# Nanobody substitutions against a MoaD/ThiS family protein

The target is a MoaD/ThiS family protein from a Thermoprotei archaeon.

Target sequence: MRWGMPLRIRVRYLGVLRDYLGVFEDVLEFDDGDYSIKDVLEAIRDIRPKYRRIESMLPMVWVYLNGKQVLPLSKVKVSDGDEVALMPTLHEGG

Starting nanobody, numbered sequentially along the chain: QVQLVESGGGLVQAGGSLKVSCAASGRTDLIGLMAWFRQAPGKEREFVSGIKRDGSTYYADSVKGRFTISRDNTKNTVSLQMDSLKPEDTAVYYCAARLRYRPVDEDPDRIYYWGQGTQVTVSS

Here is the predicted structure of the unmutated complex.
């Protein structure tokens, strides 16, 4: 039974994330509602414990929404069909 | 991690009423729907009732008009008021939780968390 109209978000794992996780993407389905970039990252951490582990070992993971860099705690809303790319870095800052 | 604990089961005569409750603890922010399922001896587990985070309620045809699902405004507790009980309602009642998010390649009706169940027995 499906309840509500779900949103689908494509998550891409770049660099060492791809290698560590063994996958280059996930497609996530969210129940009907409003979700931000922060919410998407929390969902990834819940669904993939390995992501949570490697994220804690990295100085920074850059987040891109449809190719545009956003902050990990951003309240920017996501829409059905959006792509969130995750790029790890060994260098802090910009 | 979500833990679900049922309470309120028991023995009741046909035509009577009983209220079962489910308390959720842990990562309750993961829950998109809380539901009741039941399983009678020798039968498959079946959906009884559910309630979404937005308050929308759902009922199996066999219980519509007799059972009422509700959520405590303090959250994390869902109750099922069962009226006009019949012997056919005898079953172990399980609290269940579906996540707000999932990979698309999973069954969209997958239940991630189950309680241990509470016995409801309706005597003739």
């Amino acid at each position: 039974m499906r309840w509500g109209m779900p949103l689908r978000i494509r998550v891409r794992y770049l660099g060492v994330l791809r290698d560590y996780l063994g996958v280059f993407e996930d497609v996530l389905e969210f129940d009907d509602g409003d979700y931000s970039i922060k919410d998407v990252l929390e969902a990834i951490r819940d669904i993939r414990p390995k992501y949570r582990r490697i994220e804690s070992m990295l100085p920074m993971v850059w987040v891109y929404l449809n190719g545009k860099q956003v902050l990990p705690l951003s309240k920017v809303k996501v829409s059905d069909g959006d792509e969130v790319a995750l790029m790890p870095t060994l260098h802090e800052g910009g | 991690q979500v833990q679900l604990v049922e309470s309120g089961g028991g023995l009741v005569q046909a035509g009577g009423s009983l209220k079962v409750s489910c308390a959720a603890s842990g990562r309750t922010d993961l829950i998109g729907l809380m539901a009741w399922f039941r399983q009678a001896p020798g039968k498959e587990r079946e959906f009884v009732s559910g309630i979404k985070r937005d308050g929308s309620t759902y009922y199996a045809d066999s219980v519509k008009g007799r059972f009422t699902i509700s959520r405590d405004n303090t959250k994390n507790t869902v109750s099922l008021q069962m009226d006009s009980l019949k012997p056919e309602d005898t079953a172990v009642y399980y609290c269940a939780a579906r996540l707000r998010y999932r990979p698309v390649d999973e069954d969209p009706d997958r239940i991630y968390y189950w309680g241990q169940g509470t016995q409801v027995t309706v005597s003739s």

All structures and binding outcomes here are computed predictions, not measurements.

## The CDR2 and CDR3 loops

Is predicted binding impaired by changing the binder's Y to T at position 58, R to F at 100 and R to Y at 102? Yes, it is impaired. In the parent (the best design so far), Y58 lies against target W3, R100 makes a backbone hydrogen bond with target D31, and R102 makes one with target E29 while salt-bridging both acids. The mutant has no reliable pose to show which change matters.

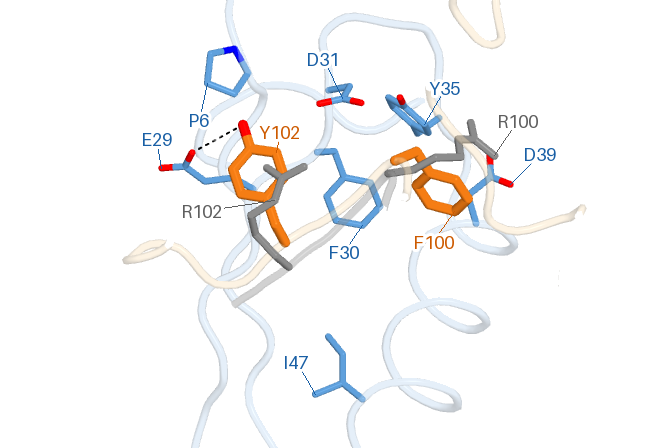
R to F at 100 and R to Y at 102 near target E29, D31 and Y35, with old side chains gray, new ones orange and target residues blue. The close-ups each come from a single predicted structure, whose polar contacts are dashed; the text counts only contacts that most of the models share.

Does T to H at position 57, with the same substitutions at 100 and 102, weaken the modelled interaction? Yes, it weakens. T57 has no lasting target contact, and the pose is again uncertain. The shared pair may be unfavorable in this parent, but neither member is tested alone.

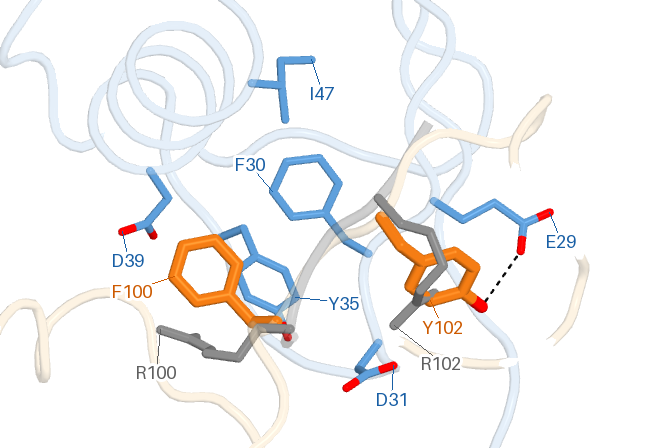
R to F at 100 and R to Y at 102 beside target E29, F30 and D31.

With R to K at position 102 and P to A at 108, is binding predicted to be tighter or looser? Looser. Lysine keeps the charge but may not span two acids as arginine does, and alanine removes the ring resting on target R2. No dependable pose separates these possibilities.

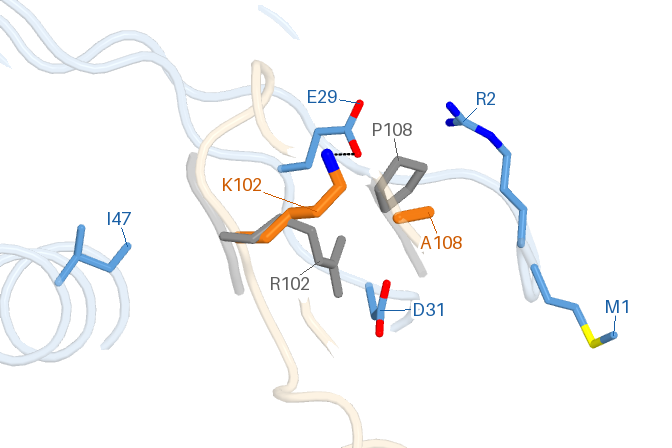
R to K at 102 and P to A at 108 near target R2, E29 and D31.

## CDR1 and the loop tips

Would L to F at position 30, Y to P at 101 and V to G at 104 make a stronger or weaker candidate? Much weaker, the prediction suggests. In the parent, L30 touches target D46, Y101 nestles among target F30, A43, D46 and I47 and hydrogen-bonds to D46, and V104 covers target R8 and V27. Losing so much CDR3 packing may explain why no convincing pose emerges.

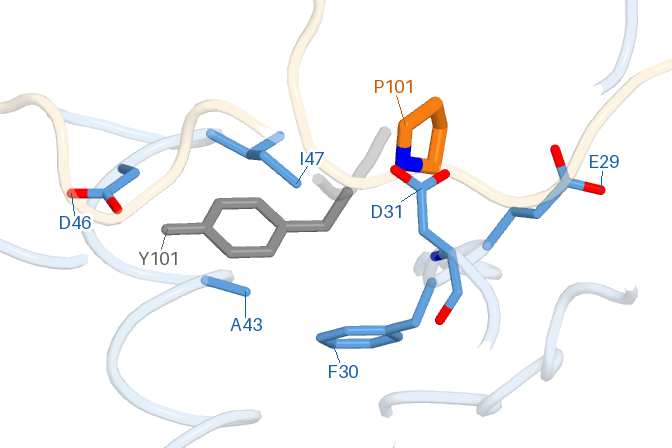
Y to P at 101, laid onto the parent's pose, among target F30, A43, D46 and I47.

Is the mutant with L to R at position 30, T to H at 57 and Y to T at 58 a better predicted binder? Yes, and it becomes the parent. R30 replaces a greasy contact against target D46 with a salt bridge, plausibly the main gain, though it is not isolated. H57 grazes target W3, and T58 keeps the packing there.

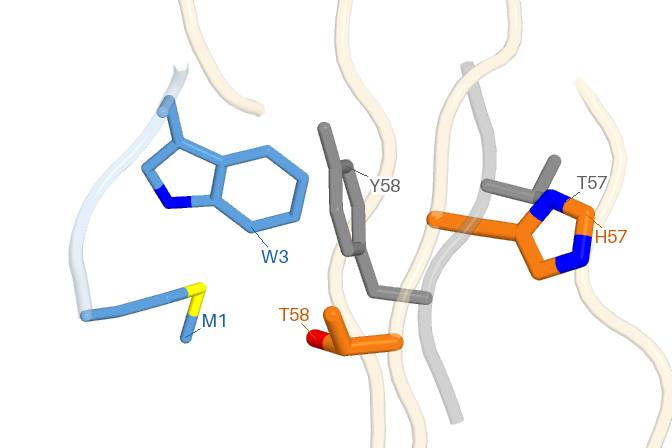
Y to T at 58 and T to H at 57 near target M1 and W3.

Is computed binding impaired by G to N at position 32 and K to R at 52? Yes, and the parent stays. N32 turns a glancing contact with target D31 into a hydrogen bond, while R52 stays on target W3 and gains a salt bridge to target D32. Binder R27 loses its bridge to target E42, but the contacts do not clearly explain the decline.

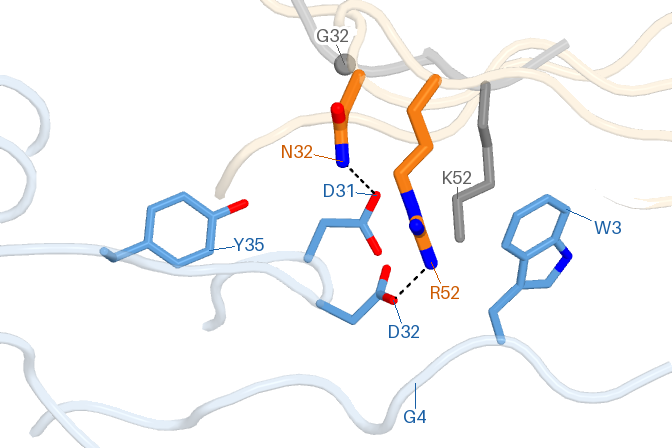
K to R at 52 and G to N at 32 near target W3, D31 and D32.

Do R to N at position 30 and R to S at 102 weaken the predicted interaction? Yes, greatly. Short neutral side chains cannot make the parent's salt bridges to target D46, E29 and D31, and serine offers little packing in exchange. That is a likely cause, although the pose is unresolved.

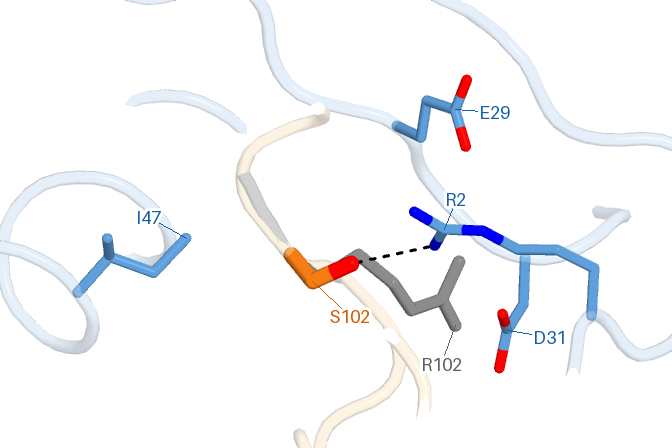
R to S at 102 near target E29 and D31.

## CDR3 along the target's strand and helix

With P to Y at position 103 and V to R at 104, is modelled binding tighter or looser? Looser. Y103 extends the proline's contact with target I47 to D26, L28 and R48. R104 keeps the backbone bond to target V27 but trades packing on R8 for E29, and binder R27 loses target E42. Giving up proline's rigidity may cost more than the added contacts return.

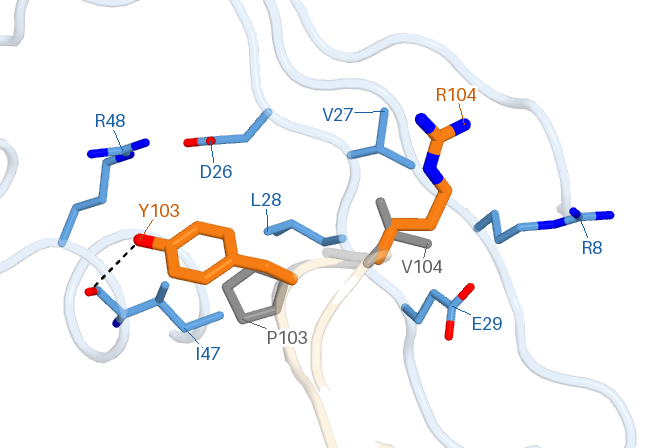
P to Y at 103 and V to R at 104 near target R8, V27, E29 and I47.

Would G to V at position 32, L to P at 99 and R to G at 100 give a stronger or weaker candidate? Weaker, by prediction. V32 still only brushes target D31, and P99 loses its light touch there. G100 keeps the backbone bond to D31 but no longer reaches target Y35, a possible cost. Binder R30 also shifts from target D46 to D39.

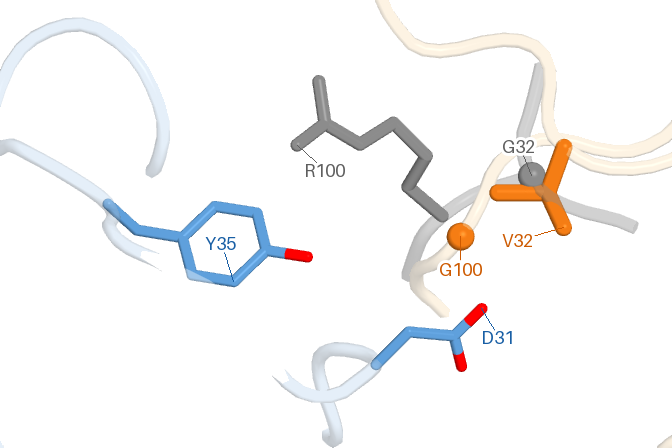
R to G at 100 and G to V at 32 near target D31 and Y35.

Do S to F at position 56, Y to N at 101 and R to G at 102 make a better predicted binder? No, a far poorer one, with no trustworthy pose. S56 only skims target W3, so the likelier damage is losing both the ring against the target's helix and the side chain engaging target E29 and D31.

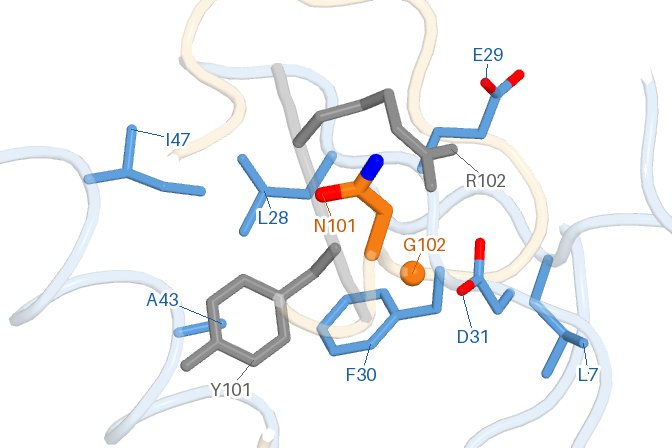
Y to N at 101 and R to G at 102, laid onto the parent's pose, near target E29, F30, D31 and I47.

Is predicted binding impaired by S to T at position 56 and Y to Q at 101? Yes, severely, and the pose is uncertain. The first substitution is conservative, so suspicion falls on the second. Glutamine can hydrogen-bond but lacks tyrosine's broad face for target F30, A43 and I47.

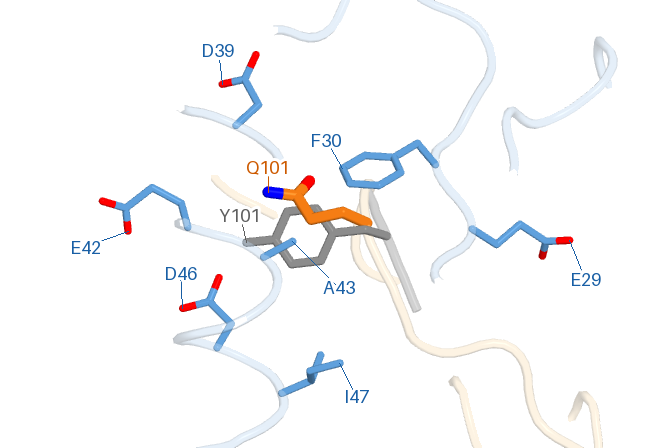
Y to Q at 101 among target F30, A43, D46 and I47.

Do R to F at position 100 and P to E at 108 weaken the modelled interaction? No, it tightens, and both are carried forward. F100 keeps the backbone bond to target D31 and the contact with Y35, and adds packing on target F30 and D31. Neither residue at 108 holds a target contact, so the ring probably drives the gain, despite binder R27 losing target E42.

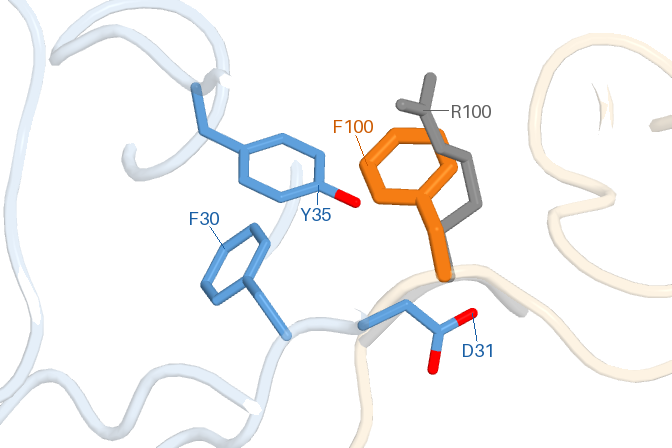
R to F at 100 beside target F30, D31 and Y35.

With H to I at position 57, R to Y at 98 and F to H at 100, is binding expected to be tighter or looser? Far looser. H57 is marginal at target W3, but tyrosine cannot replace R98's salt bridge to target D31, and histidine may be too polar for the aromatic patch at 100. With no settled pose, both explanations are tentative.

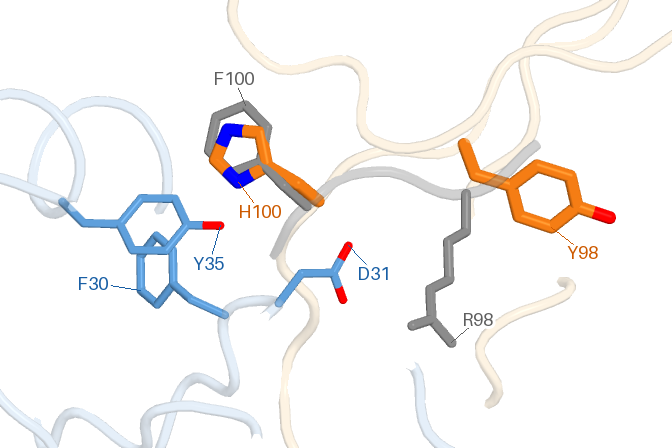
F to H at 100 and R to Y at 98 near target F30, D31 and Y35.

Would R to K at position 102 and V to W at 104 make a stronger or weaker candidate? Much weaker in the model. Both backbone bonds survive, but K102 bridges only target E29, losing D31. W104 adds E29 to the valine's contacts with target R8 and V27. Its bulk may strain the fit, though these contacts hardly explain so large a drop.

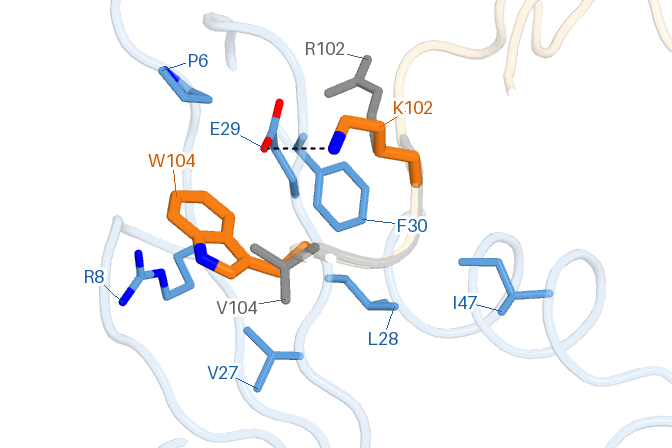
R to K at 102 and V to W at 104 near target R8, V27 and E29.

Is the mutant with T to P at position 58 and Y to H at 101 a better predicted binder? No, it is far poorer and has no credible pose. Proline may distort CDR2 where T58 meets target W3, and histidine may be too short to both cover target I47 and bond to D46.

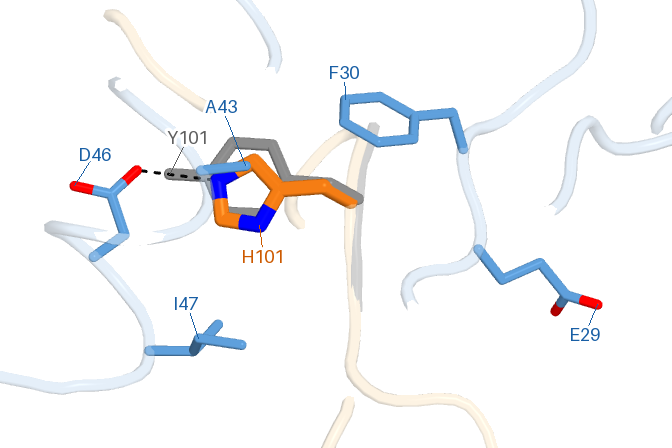
Y to H at 101 among target F30, A43, D46 and I47.

Is computed binding impaired by L to Y at position 99 and R to Y at 102? Not at all; it is enhanced, and this mutant becomes the parent. Y99, like the leucine, is peripheral, grazing target D46. Y102 gives up both salt bridges but keeps the backbone bond to target E29, adding packing and another hydrogen bond there. Binder V104 also gains E29, and S56 bonds to target W3. A close fit over E29 can apparently stand in for charge.

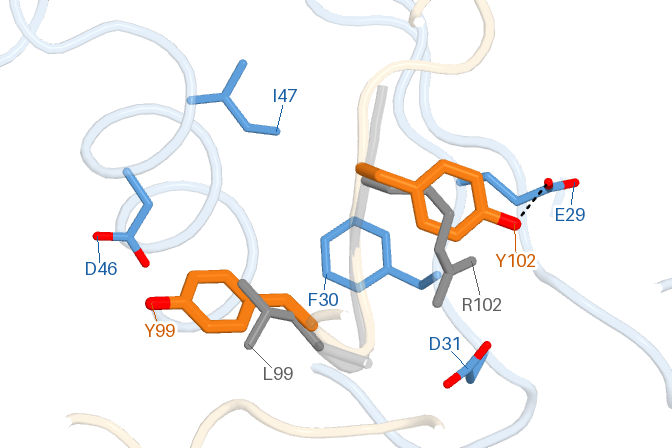
R to Y at 102 and L to Y at 99 near target E29, D31 and D46.

## The CDR3 flank and the loops around target W3

Do E to A at position 106 and R to T at 110 weaken the predicted interaction? No, it is essentially unaffected, and the parent is kept. Neither position engages the target steadily before or after, so these charges seem dispensable as a pair.

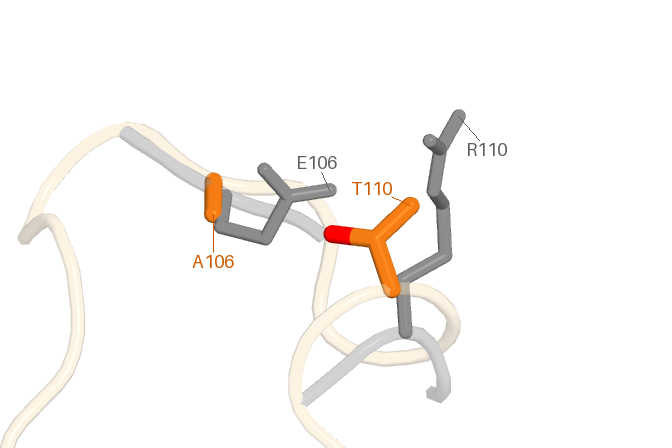
E to A at 106 and R to T at 110, with no target residue close enough to draw.

With S to R at position 56 and Y to N at 102, is modelled binding tighter or looser? Far looser. Arginine may not fit where S56 hydrogen-bonds to target W3, and asparagine has no ring to lay over target E29. The pose is too doubtful to apportion blame.

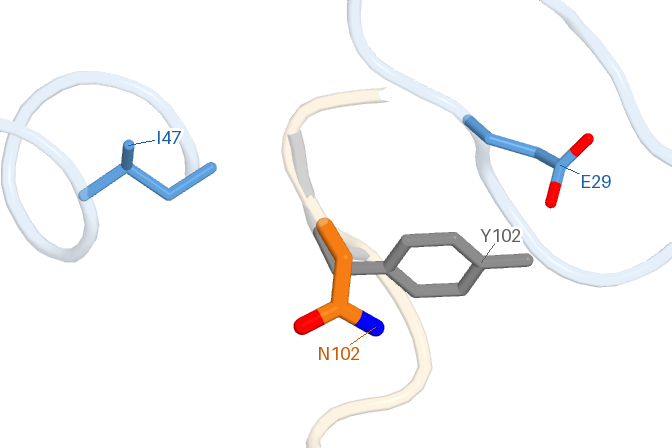
Y to N at 102 near target E29 and I47.

Would L to P at position 33, G to A at 50 and Y to W at 112 give a stronger or weaker candidate? Weaker, as predicted here. P33 gives up leucine's packing on target W3 and merely skims D31, while A50 and W112 lose faint contacts with target W3 and M1, respectively. Binder K52 and S56 also lose their hydrogen bonds to W3, suggesting that the pocket around it loosens.

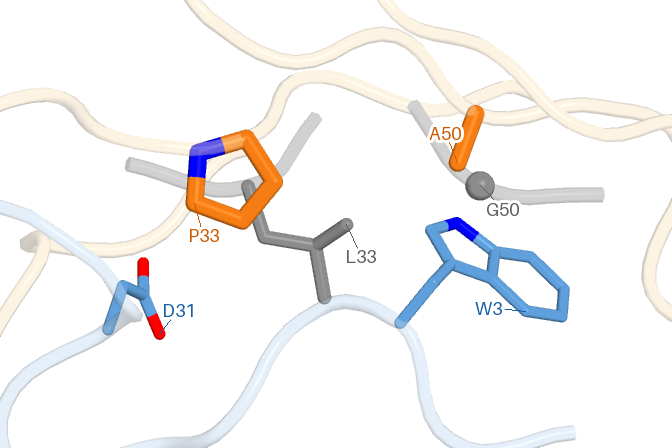
L to P at 33 and G to A at 50 near target W3 and D31.

## What the target wants from a binder

The best design, predicted to bind far better than the start, carries R30, H57, T58, Y99, F100, Y102 and E108.

Final sequence: QVQLVESGGGLVQAGGSLKVSCAASGRTDRIGLMAWFRQAPGKEREFVSGIKRDGSHTYADSVKGRFTISRDNTKNTVSLQMDSLKPEDTAVYYCAARYFYYPVDEDEDRIYYWGQGTQVTVSS

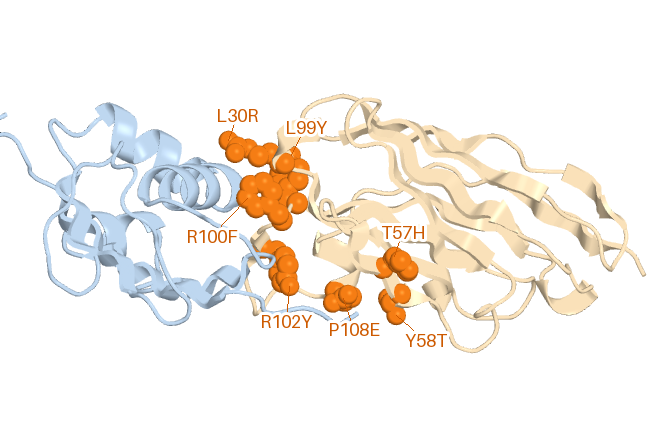
The final complex, with the target pale blue, the binder pale orange and side chains that differ from the start as orange spheres.

The predictions favor a CDR3 whose backbone pairs with target D31, E29 and V27 through binder positions 100, 102 and 104. They favor phenylalanine at 100 against target F30 and Y35, and tyrosine at 101 against the helix, where every mutant replacing it fares far worse. At 102, arginine or tyrosine suits target E29, followed by compact P103 and V104.

Around this core, they favor binder arginines at 27, 30 and 98 facing target D46, E42 and D31, and L33, K52, S56 and T58 enclosing target W3.

They disfavor short side chains or lysine at 102, bulk at 103 and 104, and new prolines near W3, though each is tested only alongside other substitutions. Context matters too: F100 and Y102 lose together in the starting design, yet both belong to the best.